Scientist: The target is a DUF306 domain-containing protein from Cellulomonas, with this sequence: MVDLGGTWRFETLGGADLPPQVRQAPWLTFDGDGQVYGLAGVNRVRGTWQLAGEDLTFGPVVSTLMAGPDEAMACERQVLDLLSQPLRARSDGERLDLAGGGEARATLVRDDRAADEPT

The starting minibinder is: GPPGYYYLDTIDRTLARHPLTEEALEAFRRFLREDPDIDKDEAEAYYEEAAKTNPAYARLLEVVREVR

Predicted structure:
């Protein structure tokens, strides 16, 4: 069973590095109460999560309603697309790979300070 | 980026795949209560409008009104 608990910062979305214009990387925290929350791009999100082996699924996700720069909104769409579908989750404890349908994929790194950005 | 369209598209996609269980509604309550930047009047207006065309949002609207 993959250990998702804690906070993860996105490094890549759809196989590509985050645009340099994105000032704060998206991040997700998976908690022990079965809830996930974080920053999808511009907006904060919260929902439920379930994990069976490597099969990660989510319940409905809600978010704040702010508009922001186009590059951050584009990342947000990709993050929310990942949260909208079943994913295969694989981790070595420090890095997390998520894969869904089509080109939906991401890599993340464990980062307890992700919520504290930006400079 | 256009305000609101991005959020609506995401919520509709999520709701089509997952039912609103009591656990999902509890996550929504915590979101509304704990996020310091949510304007609950704006959230209510948003879900009032969304519920006009998608009754699944009516349940979410009830939660917004509960936490105000």
């Amino acid at each position: 069973m993959v250990d998702l608990g804690g906070t993860w910062r996105f490094e890549t979305l759809g196989g590509a590095d985050l645009p340099p214009q994105v000032r704060q990387a998206p991040w997700l925290t998976f908690d022990g109460d079965g809830q996930v929350y974080g920053l999808a791009g511009v907006n904060r999100v919260r929902g439920t999560w379930q994990l069976a082996g490597e099969d990660l699924t989510f319940g409905p996700v809600v978010s704040t309603l702010m508009a922001g720069p186009d590059e951050a909104m584009a990342c947000e769409r990709q993050v929310l697309d990942l949260l909208s579908q079943p994913l295969r989750a694989r981790s070595d404890g420090e890095r997390l790979d998520l894969a869904g349908g089509g080109e939906a994929r991401a890599t993340l790194v464990r980062d307890d300070r992700a919520a504290d950005e930006p400079t | 980026g256009p305000p609101g369209y991005y959020y609506l598209d995401t919520i509709d996609r999520t709701l089509a795949r997952h039912p609103l269980t009591e656990e999902a509604l509890e996550a929504f309550r915590r979101f509304l209560r704990e996020d310091p930047d949510i304007d609950k009047d704006e959230a209510e207006a948003y879900y009032e409008e969304a519920a006009k065309t998608n009754p699944a949002y009516a349940r979410l609207l009830e939660v917004v009104r509960e936490v105000r």

Colleague: All structures and outcomes here are computational predictions, so every effect on binding is computed rather than measured in an experiment.

Scientist: The first mutant carries P3G, I11M and A24D. Binder P3 has no lasting target contact, I11 rests on target V62, and A24 on target P60. What happens?

Colleague: The calculation strongly favors it, making it the current lead. G3 grazes target M73, M11 spans P60 and V62, and D24 hydrogen-bonds to target T48 while staying against P60. Binder T10 also gains contact with target S84. Methionine's reach and the new hydrogen bond may both help, though neither is isolated.

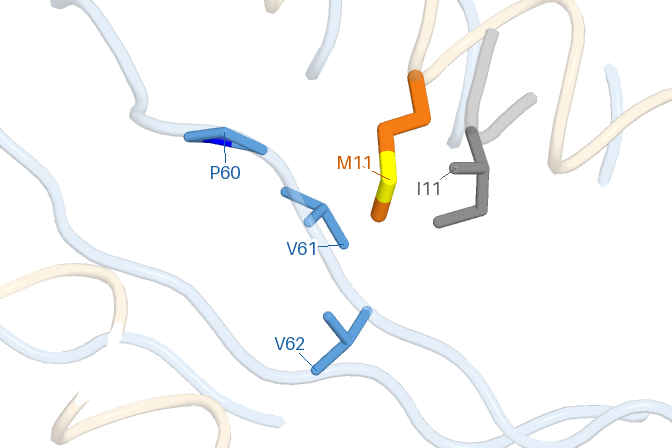
I11M beside target P60, V61 and V62, with the old side chain gray, the new one orange and target residues blue. In every panel, a dashed line is a polar contact in that particular model; some don't hold up in repeat predictions, and the text doesn't count them.

Scientist: What about D24N with R30W? Binder D24 bonds to target T48, while R30 forms salt bridges with target D31 and D33 and lies along R46.

Colleague: That pair is predicted to be very harmful. No reliable binding arrangement emerges, so the new contacts are unknown. Tryptophan cannot form salt bridges, and asparagine may be a weaker partner for the T48 hydroxyl.

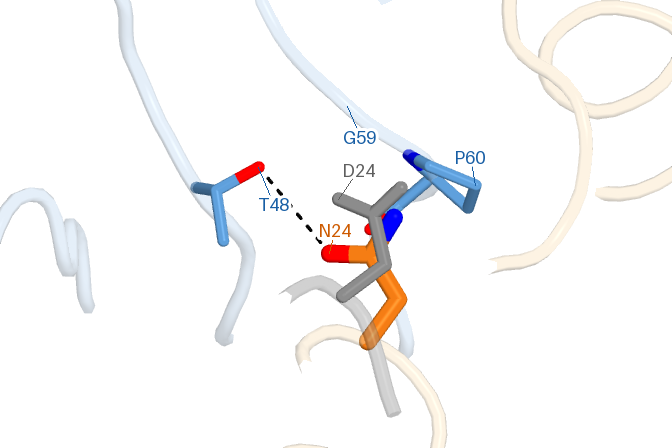
D24N near target T48, G59 and P60.

Scientist: And D24V with F31L? Besides D24's hydrogen bond, this involves binder F31, which covers target R44 to R46 and V62 to T64.

Colleague: It is heavily disfavored, again without a trustworthy placement. Valine's side chain cannot hydrogen-bond, and leucine probably covers less of the patch than a flat ring does.

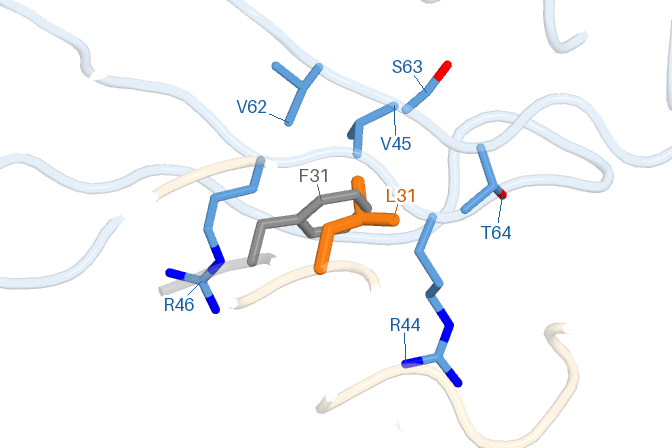
F31L with target R44 to R46 and V62 to T64.

Scientist: Suppose H18R accompanies F31V. Binder H18 sits against target G59 and P60, and F31 spans those same two stretches.

Colleague: The predicted harm is large. The binder shifts, R18 only brushes target Q50, F58 and G59, and V31 retains just R46. Binder Y7 also leaves target L65, although its neighbors move in. Valine seems too short to bridge the surface that phenylalanine covers.

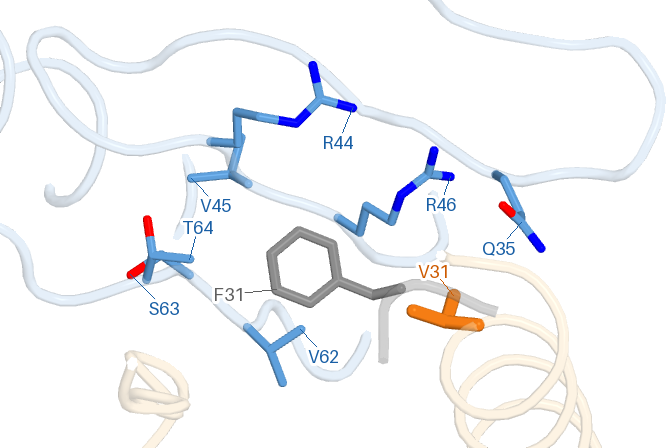
F31V with target Q35, R44 to R46 and V62 to T64.

Scientist: Next come T10A, D24E and R59E. Binder T10 touches target L80 and S84, D24 meets T48 and P60, and binder R59 has no steady partner.

Colleague: The calculation strongly disfavors them. The binder moves, with neither A10 nor E59 holding the target. E24 keeps P60 but loses the T48 bond, and binder R17 loses its bond to the target S84 backbone. Glutamate preserves the charge, so its extra length may be a poor fit.

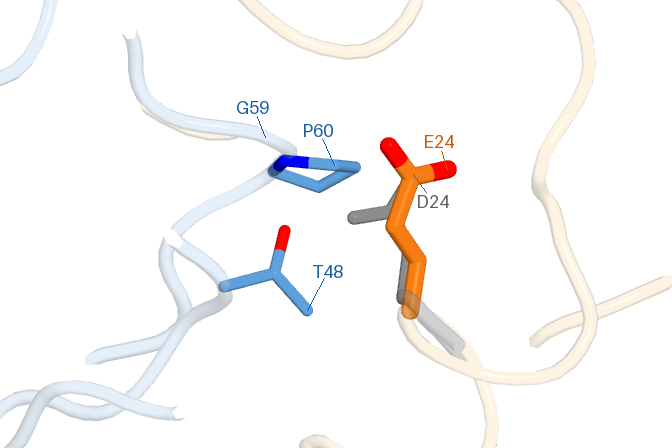
D24E near target T48, G59 and P60.

Scientist: How does D24E fare with M11K and Y47Q? Binder M11 lies over target P60 and V62, D24 bonds to T48, and Y47 skims V62.

Colleague: This mutant is also predicted to be very harmful. In a shifted complex, K11 just grazes target S84, Q47 has no stable contact, and E24 again misses T48. Binder R13 loses target D81 and S84. Lysine's charge probably suits the nonpolar P60 and V62 poorly.

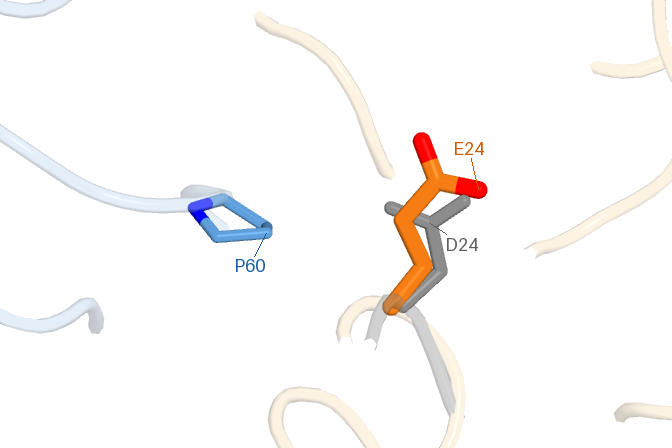
D24E beside target P60, with the old binder overlaid on the new pose.

Scientist: Consider L15K, F28Y and E34T. Binder L15 leans on target P60, F28 on V62, and E34 lightly on R46.

Colleague: Together they are sharply disfavored, and the model cannot place the binder with confidence. Adding a charge and a hydroxyl beside nonpolar target residues could be costly, but the individual effects are unresolved.

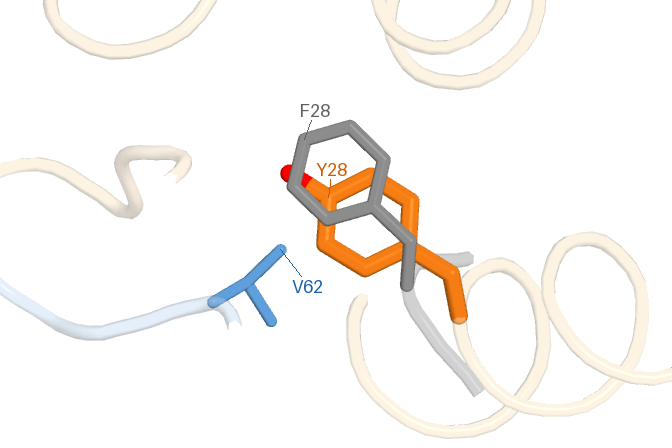
F28Y beside target V62.

Scientist: What of R30S, F31W and D37H? Binder R30 pairs with target D31 and D33, F31 covers the patch between R44 and T64, and D37 pairs with R44 and touches M66.

Colleague: Substantial harm is predicted. S30 keeps only target R46, W31 loses R44 and V45, and H37 keeps only M66. Binder D35 also loses its salt bridge to R44. With so much charge pairing gone, tryptophan's bulk need not be the cause.

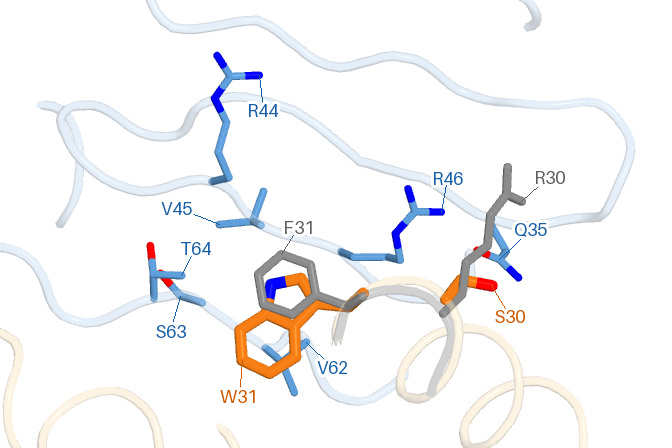
F31W and R30S with target Q35, R44 to R46 and V62 to T64.

Scientist: Take L15F, H18W and R30K. Binder L15 and H18 both meet target P60, H18 also meets G59, and R30 bridges to D31 and D33.

Colleague: The calculation disfavors this by a wide margin. F15 scarcely reaches P60, and W18 has no lasting contact. K30 loses the salt bridges yet stays near the like-charged target R46. Positive charge alone seems insufficient; arginine's longer, forked end may be needed to reach the aspartates.

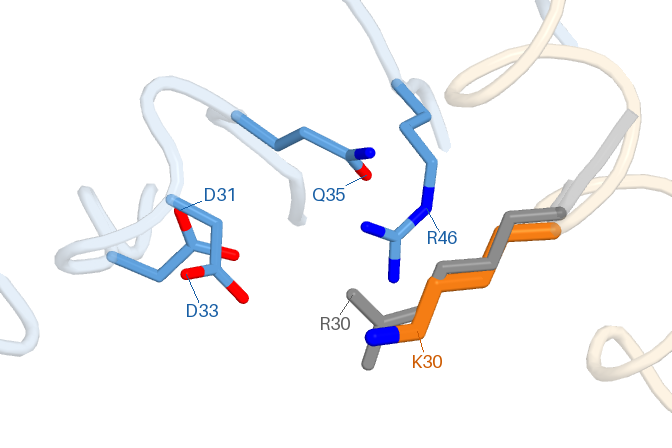
R30K among target D31, D33, Q35 and R46.

Scientist: And L15F with E26Q and E34H? Binder L15 contacts target P60, while E26 and E34 only skim target Q35 and R46, respectively.

Colleague: These are predicted to be harmful, though less severely. Each replacement keeps its predecessor's contact, and binder R30 gains a hydrogen bond to target Q35. However, binder H18 loses P60, F31 loses R44, and D37 loses M66. The larger F15 might crowd H18, but the contacts give no clear explanation.

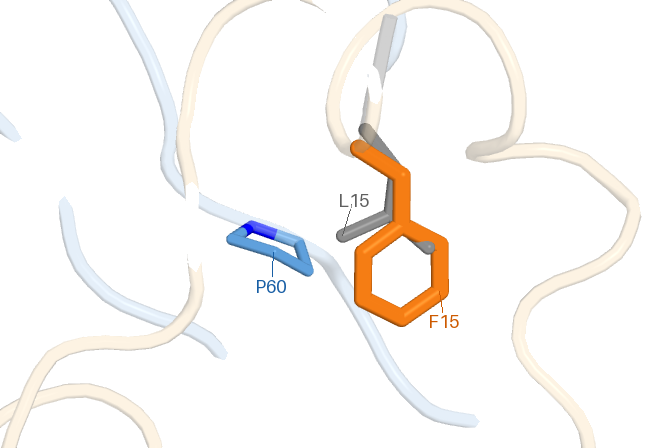
L15F beside target P60.

Scientist: Now L15Y, F28Y and D35Q. Binder L15 rests on target P60, F28 on V62, and D35 forms a salt bridge with R44.

Colleague: They are strongly disfavored. Y28 keeps V62 and gains a hydrogen bond to the P60 backbone, but Y15 loses steady contact. Binder Q35 merely brushes target R44 and T64, and binder D37 loses R44 too. The new bond apparently cannot offset the lost packing and salt bridges.

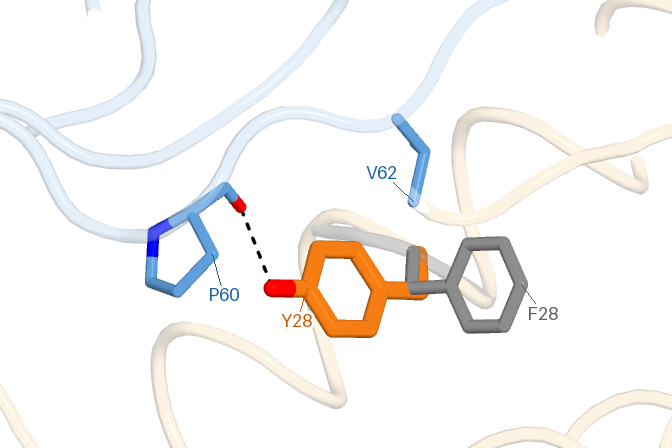
F28Y with target P60 and V62.

Scientist: What do R13T, E34Q and D35E do? Binder R13 pairs with target D81 and bonds to S84, E34 grazes R46, and D35 pairs with R44.

Colleague: Their predicted effect is plainly harmful. Q34 gains a hydrogen bond to target R46, but T13 holds nothing steadily, E35 touches R44 without a salt bridge, and binder D37's bridge disappears. Threonine is probably too short, and glutamate may put its charge in the wrong spot.

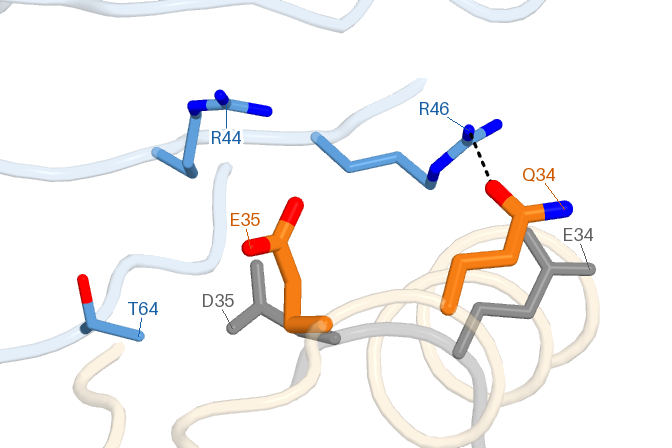
D35E and E34Q near target R44, R46 and T64.

Scientist: How about E26V with F31M? Binder E26 lightly touches target Q35, and F31 lies across R44 to R46 and V62 to T64.

Colleague: This pair is heavily disfavored by the calculation. The binder docks differently, with V26 lacking a partner and M31 against target Q35, R46, G47 and T48. A flexible methionine may not anchor the binder as the rigid ring does.

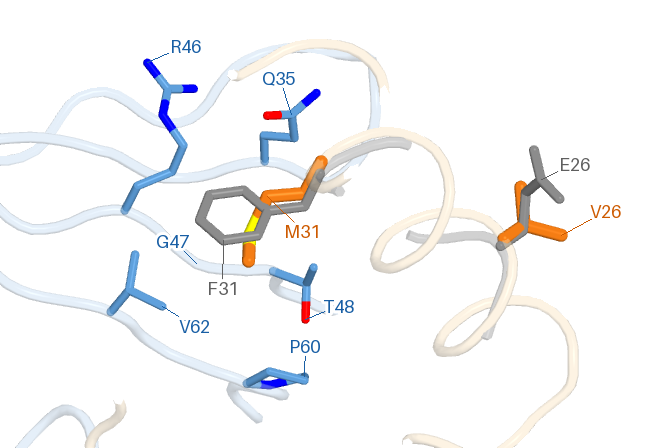
F31M and E26V with target Q35, R46 to T48, P60 and V62, the old binder overlaid on the new pose.

Scientist: Then A27D with F28M? Binder A27 nestles against target Q35, R46 and G47, and F28 against V62.

Colleague: Predicted harm is severe, and no dependable docking results. Alanine's close fit may leave little room for a charged aspartate, even beside an arginine, though F28M could contribute.

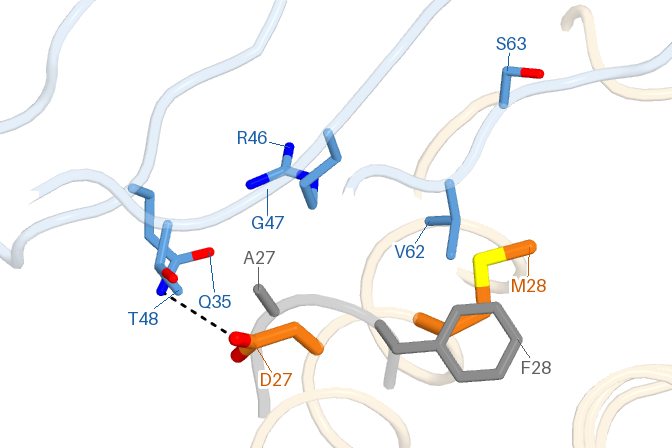
A27D and F28M near target Q35, R46 to T48, V62 and S63.

Scientist: What happens with Y7F and F28A? Binder Y7 hydrogen-bonds to the backbone of target V61 and S63 and touches V62 and L65, while F28 touches V62.

Colleague: The calculation clearly favors this mutant, which becomes the current lead. F7 gives up the hydrogen bonds and sits against target L65 and L80, and A28 still reaches V62, although binder T10 loses target S84. A nonpolar ring plausibly suits those leucines, and alanine may ease crowding, but the credit cannot be divided.

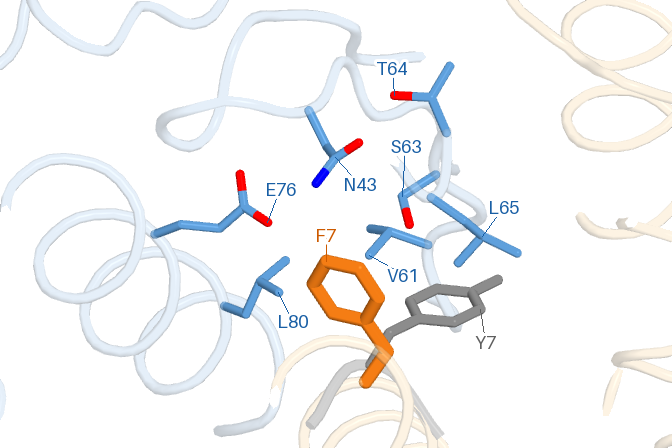
Y7F among target V61, S63, T64, L65, E76 and L80.

Scientist: And T10G with H18K on that lead? Binder T10 contacts target L80, and H18 contacts G59 and P60.

Colleague: They are predicted to be plainly harmful. G10 only grazes target S84, K18 only grazes F58, and binder Y6 loses target R77. Glycine removes a packing side chain and may loosen the helix, while lysine probably covers the target loop less well than histidine.

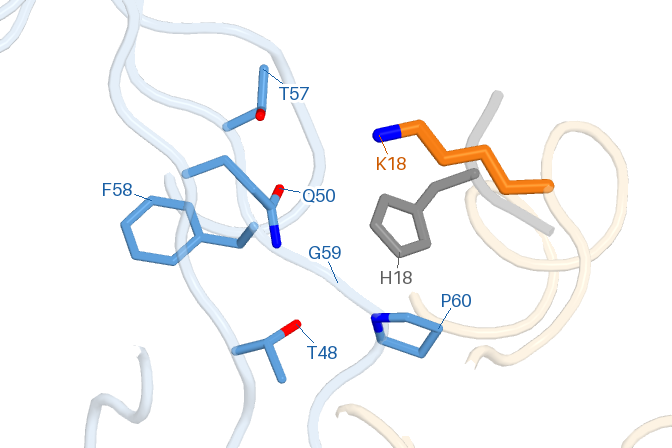
H18K near target Q50 and T57 to P60.

Scientist: Which design is best overall, and what does this target want?

Colleague: The best carries P3G, Y7F, I11M, A24D and F28A. It is strongly favored over the start, with a confidently modelled interface: GPGGYYFLDTMDRTLARHPLTEEDLEAARRFLREDPDIDKDEAEAYYEEAAKTNPAYARLLEVVREVR

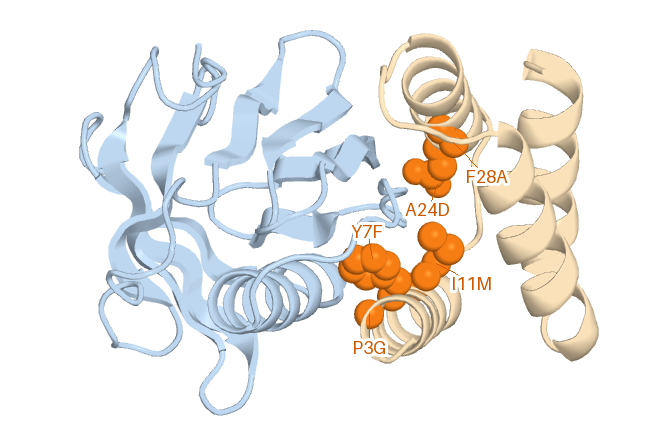
The whole final complex, target pale blue and binder pale orange, with side chains that differ from the start as orange spheres.

Colleague: The predictions favor nonpolar coverage flanked by well-placed polar groups. Binder F31 spans target R44 to R46 and V62 to T64. Binder M11, T14, L15, H18 and L20 surround target P60, while Y6, F7 and T10 gather around target L80. Small alanines suit binder positions 27 and 28.

The favored polar pairings are binder D24 with target T48, R13 with target D81, R17 with the target F58 and S84 backbone, R30 with target D31 and D33, and binder D35 and D37 with target R44.

Since replacements always come in groups, the warnings are inferences. The predictions argue against replacing binder F31, putting lysine at binder position 11, or placing lysine or larger rings at 15 and 18. They also discourage neutralizing the paired charges, and even charge-preserving swaps such as D24E, R30K and D35E, which lose their modelled hydrogen bond or salt bridges.